# Side-chain replacements in a minibinder for a secreted fungal protein

The target is a secreted protein, or possibly one domain of it, from the fungal family Chaetomiaceae. Its binding site combines strands and loops.

Target sequence: MYLNIPSLVTVLGLAAMASADSMAVSSNCNLYGYCRRSGQFTTANGVYSVDAAEGCRSTSVPGMIEFCVDWGRNRAHFKFQGWTGKSCLAVSSHKVLNCGPTAYCAYTEFTPVKCSW

Starting binder sequence: GPPLTKFEKKVLLFEFIHRTRREFEARGEKERHMKFVDELVEFVASLPEDITEEEYLKALEEFLEEFEKQ

Folding the sequences together gives this model.
């Protein structure tokens, strides 16, 4: 076990790598502001499709027990089975795309932040 | 400032509609917001083609203020 050299340094390195989960969302909205929100959630183990609509729901991400998106506050949070506390994301990028005259399309990136809520 | 393009007007309009939708629905006024949007679209179509961003955003906010007095 070569990573047992000073356990504190090794633990911090592993925790930092494991906590870098992020999400990208493609949105297509009608004139009245109702949107389809298709997310791609990235973990160390893979990229998974998620429904990133407003609110909370189950996902296909292995081990995820809570997943919530708040578009009004530009943030999201999630929990994995076996981890203490929650992990938080905030919008770090929002790009509007041209998808015709009657729809609003955007690509939004959510990246890790300290949970403040 | 420079006149807005059609695309820029669309982006600003949809973002305004998103914000107002959340405010109206928080008050249980979903149908009233849909009426607001229908009227807003007609209002925006009447604005000068060479409108600037500052003028456009002001017009949107003033239209909302007048609508909410009803």
């Amino acid at each position: 076990m070569y990573l047992n050299i000073p356990s504190l340094v090794t633990v911090l390195g592993l925790a930092a790598m494991a906590s870098a989960d992020s999400m990208a969302v493609s949105s297509n909205c009608n004139l009245y502001g109702y949107c389809r929100r298709s997310g791609q959630f990235t973990t160390a183990n893979g990229v998974y499709s998620v429904d990133a609509a407003e609110g909370c729901r189950s996902t296909s991400v292995p081990g995820m027990i809570e997943f919530c998106v708040d578009w009004g506050r530009n943030r999201a949070h999630f929990k994995f089975q076996g981890w203490t506390g929650k992990s938080c994301l905030a919008v770090s990028s929002h790009k509007v795309l041209n998808c015709g005259p009657t729809a609003y399309c955007a690509y939004t990136e959510f990246t890790p932040v300290k949970c403040s809520w | 400032g420079p006149p807005l393009t059609k695309f820029e007007k669309k982006v600003l309009l949809f973002e305004f509609i998103h914000r107002t939708r959340r405010e109206f629905e928080a008050r249980g006024e979903k149908e009233r917001h849909m009426k607001f949007v229908d009227e807003l679209v007609e209002f925006v179509a009447s604005l000068p083609e060479d409108i600037t961003e500052e003028e456009y955003l002001k017009a949107l906010e003033e239209f909302l203020e007048e609508f909410e007095k009803q």

On the target, the strands contribute C29, N30, G33, Y34, H94, V96 and Y104, and the loops contribute L31, Y32, G72 and the stretch from L97 to A103. The 70-residue binder faces them with two helices. All structures and binding effects here are computed, not measured.

Every replacement is in the binder. Each step modifies the working design, the best so far, and is compared with it.

## Step 1: V11A

Problem: What does V11A, in the first helix, do to binding?

Solution: The variant is predicted to bind worse. Alanine still touches target V96, but binder K10 loses its packing against target P101. Valine's extra methyl groups probably make a snugger fit.

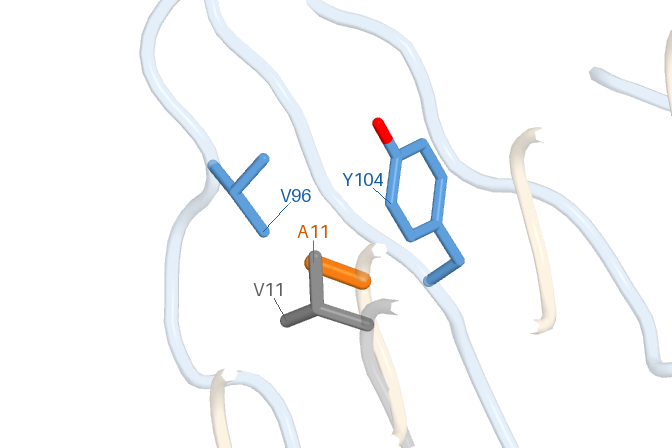
V11A near target V96 and Y104, with the old side chain gray, the new one orange and target residues blue. Each close-up shows one of several predicted models, with close polar atoms joined by dashes; only those that persist from model to model count as bonds in the text.

## Step 2: F7I and E25R

Problem: What happens with F7I and E25R, at opposite ends of the first helix?

Solution: Predicted binding is far worse, with no reliable placement on the target. F7 normally rests on target L97 and N98, while E25 hydrogen-bonds to target Y34. Losing the ring or reversing the charge could be responsible.

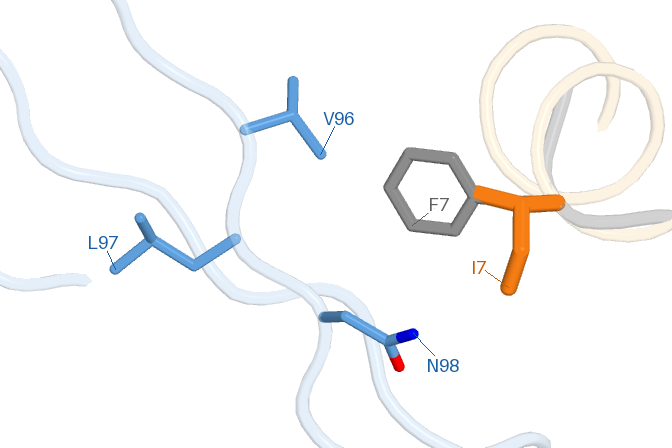
F7I, overlaid on the earlier design's pose, near target V96, L97 and N98.

## Step 3: F14I and E15Q

Problem: How do the neighbouring replacements F14I and E15Q fare?

Solution: The pair is predicted to bind far worse, and its position becomes uncertain. F14 sits among target N30, L31, A103 and Y104, and E15 hydrogen-bonds to that tyrosine. Isoleucine may fill the space poorly, but the lost charge could also matter.

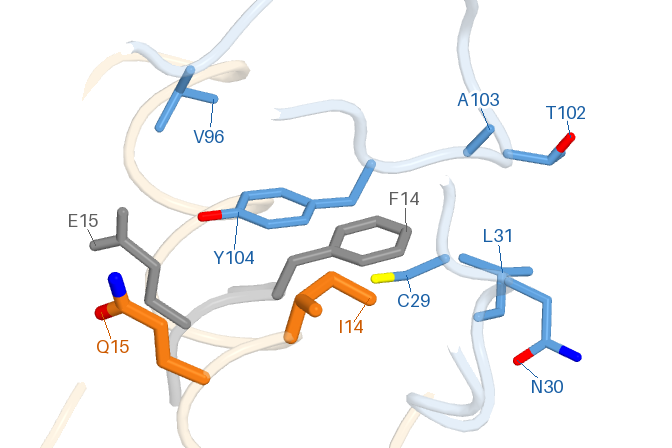
F14I and E15Q near target N30, L31, A103 and Y104.

## Step 4: R22T

Problem: What follows from R22T, late in the first helix?

Solution: This design is expected to bind worse. Arginine reaches target G72, whereas threonine, probably too short, finds no lasting partner. Binder H18 also loses touch with target C29.

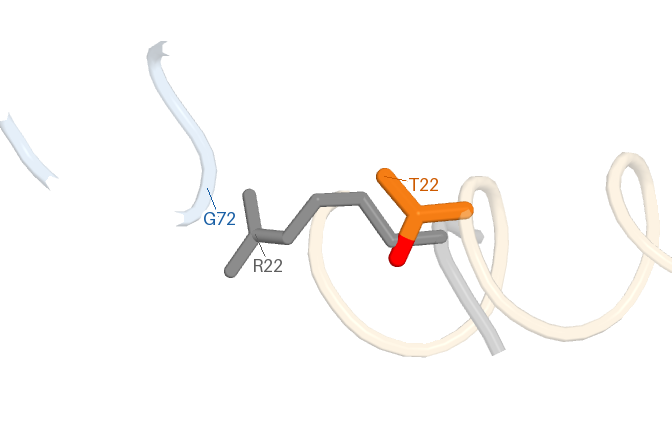
R22T near target G72.

## Step 5: K10D and R21Y

Problem: What is the combined effect of K10D and R21Y?

Solution: The variant is predicted to bind far worse and cannot be placed with confidence. K10 hydrogen-bonds to the target backbone at G100 and A103, as R21 does at G33. Aspartate cannot donate such bonds and tyrosine has a very different shape, so either could be at fault.

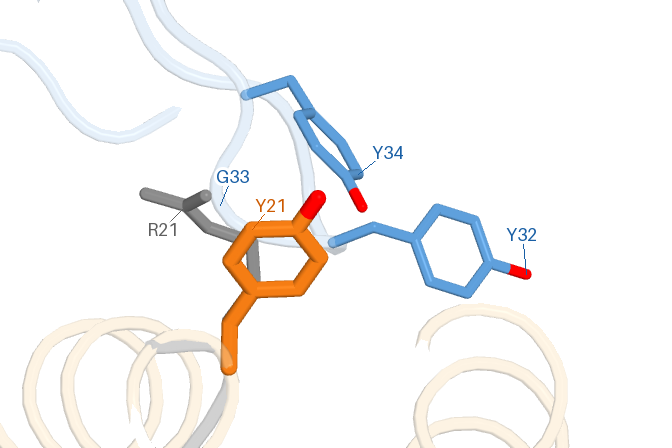
R21Y, overlaid on the earlier design's pose, near target Y32, G33 and Y34.

## Step 6: R21K

Problem: How does R21K, which keeps the positive charge, compare?

Solution: It is predicted to bind better and becomes the working design. Lysine still lies against target G33 and Y34 but gives up arginine's backbone hydrogen bond. Binder H18 gains contact with target Y104, while binder E25 stops packing on Y34. The slimmer side chain may let the helix settle better, though the contacts offer no clear explanation.

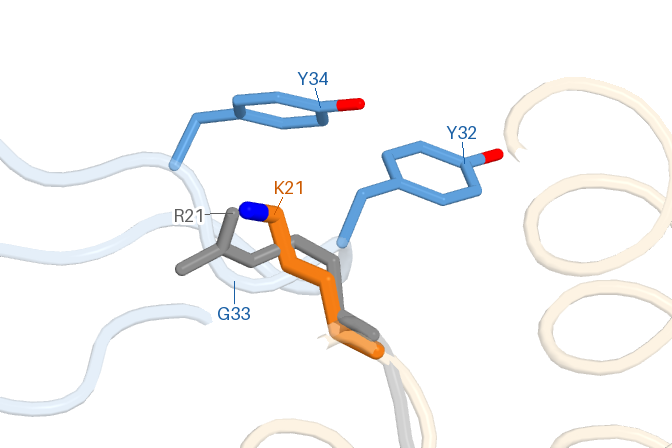
R21K near target Y32, G33 and Y34.

## Step 7: E15K

Problem: What does the charge reversal E15K do?

Solution: The prediction is for worse binding. Glutamate hydrogen-bonds to target Y104 and packs against it, whereas lysine only grazes it. Binder F7, K10 and H18 also lose contacts, suggesting that E15 helps seat the whole helix.

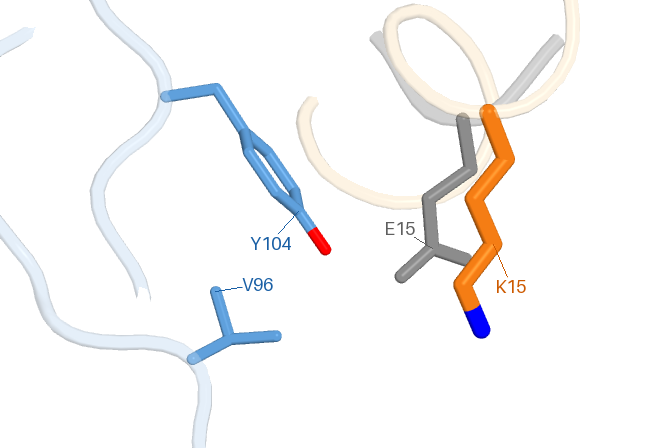
E15K near target V96 and Y104.

## Step 8: V11I and R22H

Problem: What comes of pairing V11I with R22H?

Solution: Together they are predicted to bind worse. Isoleucine keeps target V96 and adds Y104, but histidine fails to hold target G72. Step 4 makes position 22 a plausible cause, although isoleucine's own effect is unknown.

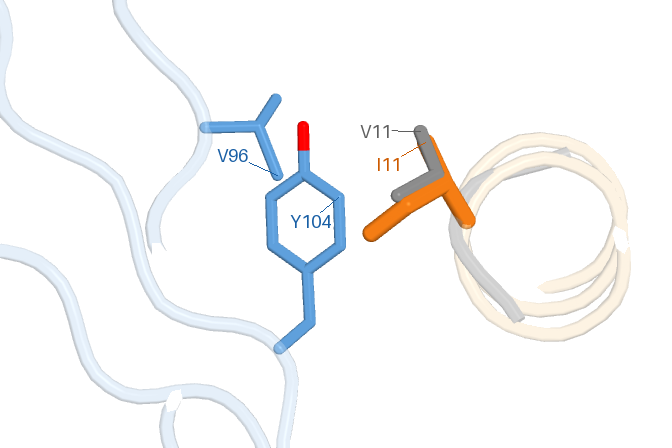
V11I near target V96 and Y104.

## Step 9: D38W

Problem: How does the second helix respond to D38W?

Solution: Modelled binding is far worse, with no dependable arrangement of the complex. Aspartate hydrogen-bonds to target Y32 and sits against it. Tryptophan's large, rigid rings may crowd that tyrosine.

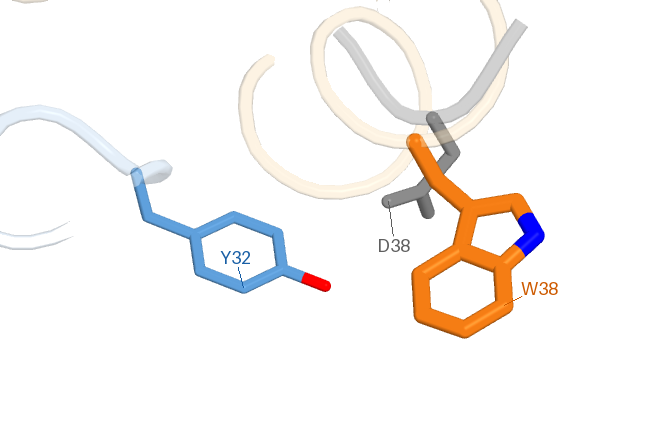
D38W near target Y32.

## Step 10: E15F

Problem: What happens when E15F puts an aromatic ring on the first helix?

Solution: The design is predicted to bind worse. Phenylalanine makes no steady contact, and binder F7 and H18 lose target L97 and Y104, respectively. Like lysine, it cannot accept a hydrogen bond from Y104, which probably explains both results.

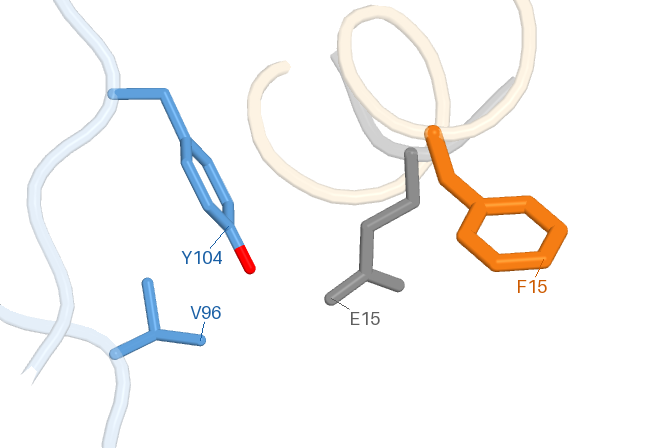
E15F near target V96 and Y104.

## Step 11: I17A and D38M

Problem: What do I17A and D38M, one in each helix, do together?

Solution: This variant is predicted to bind far better and is the new working design. Alanine keeps target L31 but releases Y32, and methionine only brushes Y32, without aspartate's hydrogen bond.

The gains lie elsewhere. Binder L13 meets target L31, F14 reaches target T102, and H18 hydrogen-bonds to the backbone of target N30. Less bulk at 17 may let the helix approach more closely, but this step alone cannot divide the credit.

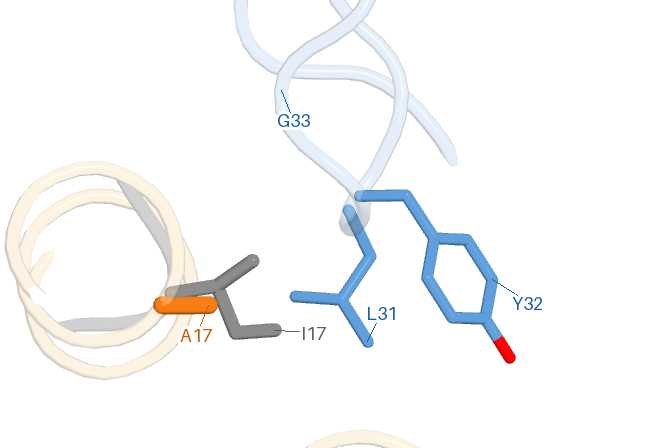
I17A near target L31, Y32 and G33.

## Step 12: F14A and A17E

Problem: How does the binder fare with F14A and A17E?

Solution: It is expected to bind far worse, and no trustworthy pose emerges. Alanine removes the ring lying between target L31 and Y104, while glutamate puts a charge where A17 touches nonpolar L31. Both could be costly.

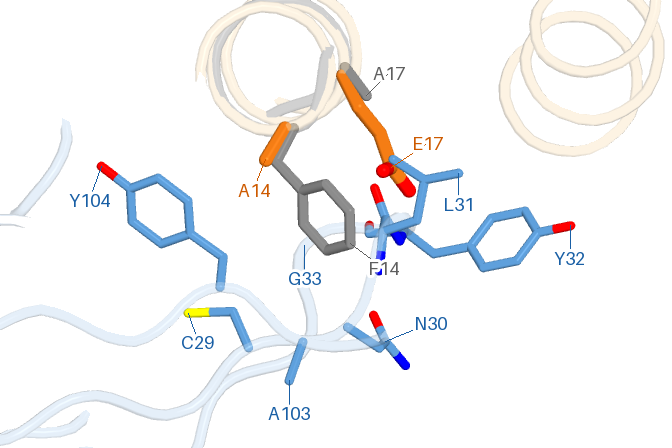
F14A and A17E, overlaid on the earlier design's pose, near target N30, L31, Y32 and Y104.

## Step 13: A17I

Problem: What if A17I restores isoleucine while M38 stays?

Solution: Predicted binding becomes far worse. Isoleucine regains target Y32, and binder V41 meets target L31. However, L13 loses L31, H18 loses its bond to target N30, and F7 shifts from target L97 to V96.

This isolates position 17: with M38 present, alanine is strongly favored. Isoleucine seems to act as a wedge, touching more itself while displacing its neighbours.

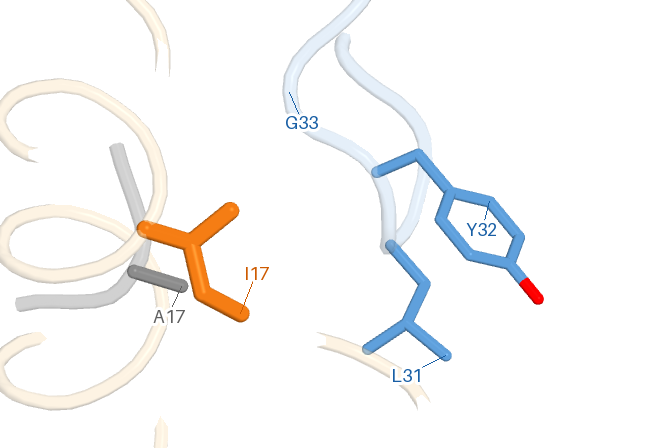
A17I near target L31, Y32 and G33.

## Step 14: H18Q

Problem: What is the effect of H18Q, midway along the first helix?

Solution: It is predicted to bind about as well, so the working design stands. Glutamine keeps target Y104 but loses C29, G33 and the bond to N30. Binder A17 and K21 also shed contacts, while E25 bonds to target Y34 and V41 meets target L31. These gains may offset the losses, and the N30 bond appears dispensable.

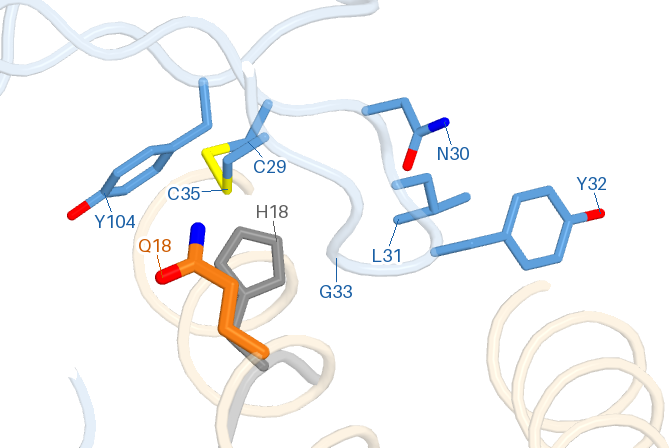
H18Q near target C29, N30, G33 and Y104.

## Step 15: F14W and H18Y

Problem: What results from the larger rings of F14W and H18Y?

Solution: The pair is predicted to bind far worse, leaving the binder's location unresolved. F14 and H18 sit a helical turn apart, both against target N30 and Y104. Enlarging them may overfill that space, though either alone might do so.

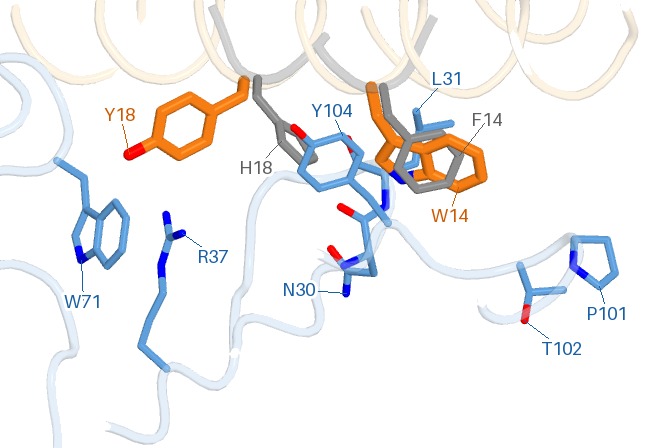
F14W and H18Y near target N30, L31, T102 and Y104.

## Step 16: F14Y and M34T

Problem: How do F14Y and, in the second helix, M34T compare?

Solution: Predicted binding is essentially unchanged, and neither replacement is kept. Tyrosine preserves phenylalanine's contacts and adds a hydrogen bond to the backbone of target T102. Threonine largely gives up methionine's contact with target Y32, and binder A17 loses target L31. The two replacements may be neutral or may cancel.

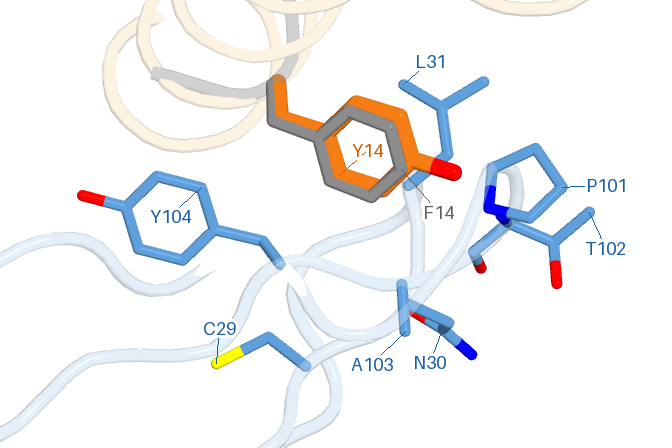
F14Y near target N30, L31, T102, A103 and Y104.

## Step 17: F7W and K21L

Problem: What follows from F7W with K21L?

Solution: The variant is expected to bind worse. Tryptophan adds target V96 to L97 and N98, but leucine keeps only G33, losing lysine's contacts with target Y32 and Y34. Leucine's shorter reach is a plausible cause, though tryptophan could contribute.

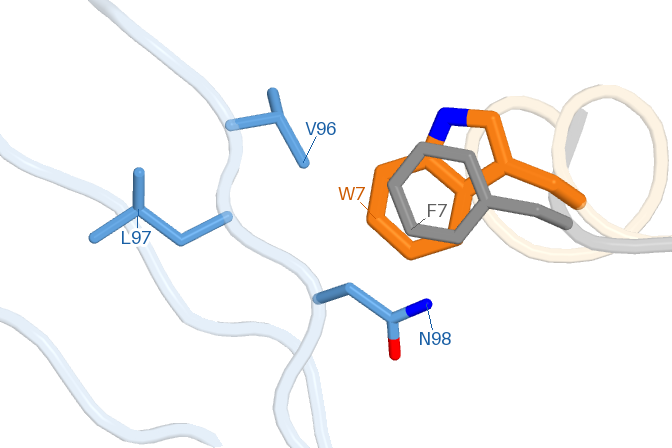
F7W near target V96, L97 and N98.

## Step 18: F14K and K21R

Problem: What happens when F14K accompanies K21R?

Solution: The prediction is for far worse binding, without a credible pose. Lysine brings a charge into F14's place between target L31 and Y104. Arginine at 21 sits against target G33 and Y34 in the starting design, so F14K is the likelier cause.

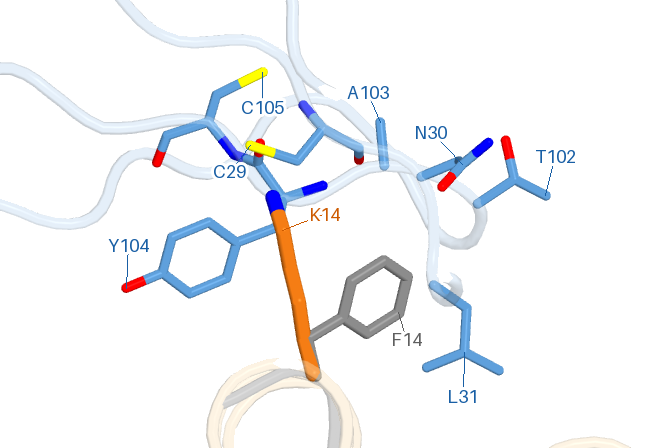
F14K, overlaid on the earlier design's pose, near target N30, L31, A103 and Y104.

## Step 19: F14D

Problem: What does F14D do on its own?

Solution: It is predicted to bind far worse, and the complex cannot be modelled reliably. Short, charged aspartate probably cannot replace the ring's packing against target N30, L31, T102, A103 and Y104. Here position 14 alone accounts for the loss.

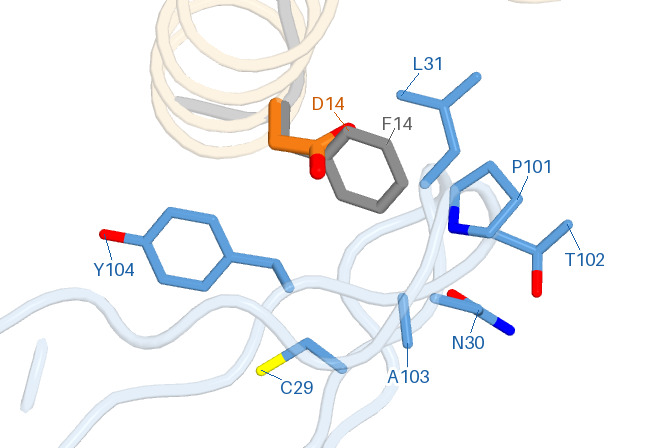
F14D, overlaid on the earlier design's pose, near target N30, L31, T102, A103 and Y104.

## What this target wants

The best design comes from step 11 and carries I17A, R21K and D38M. It is predicted to bind far better than the start, with a confidently modelled interface.

Final binder sequence: GPPLTKFEKKVLLFEFAHRTKREFEARGEKERHMKFVMELVEFVASLPEDITEEEYLKALEEFLEEFEKQ

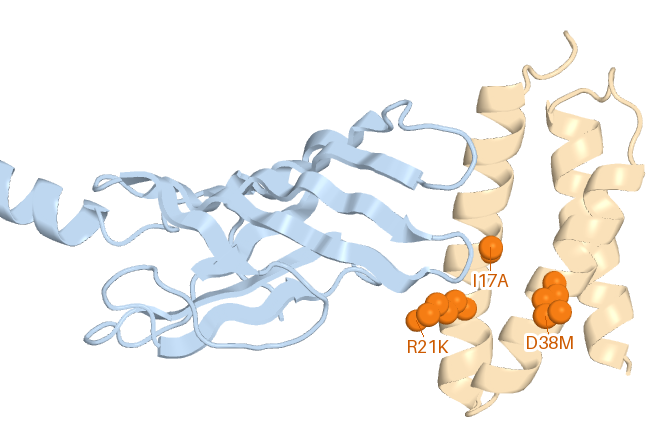
The final complex, with the target pale blue, the binder pale orange and side chains that differ from the start as orange spheres.

The predictions favor a first helix lying close to the target, with phenylalanine or perhaps tyrosine at binder position 14 and a small alanine at 17 beside target L31. They favor valine over alanine at 11, glutamate at 15 to bond with target Y104, lysine at 21 along Y32 to Y34, and a long arginine at 22 to reach G72. Position 18 accepts histidine or glutamine.

Binder F7 and K10 hold the target loop from L97 to A103, although neither is tested alone. In the second helix, binder M34 and V37 rest on target Y32 and binder K30 hydrogen-bonds to target Y34. Position 38 can do without its hydrogen bond.

The predictions disfavor aspartate at 14, and probably other nonaromatic residues there, along with isoleucine at 17, lysine or phenylalanine at 15, threonine at 22 and tryptophan at 38. A side chain that touches more of this target can still lower predicted binding if it unseats its neighbours.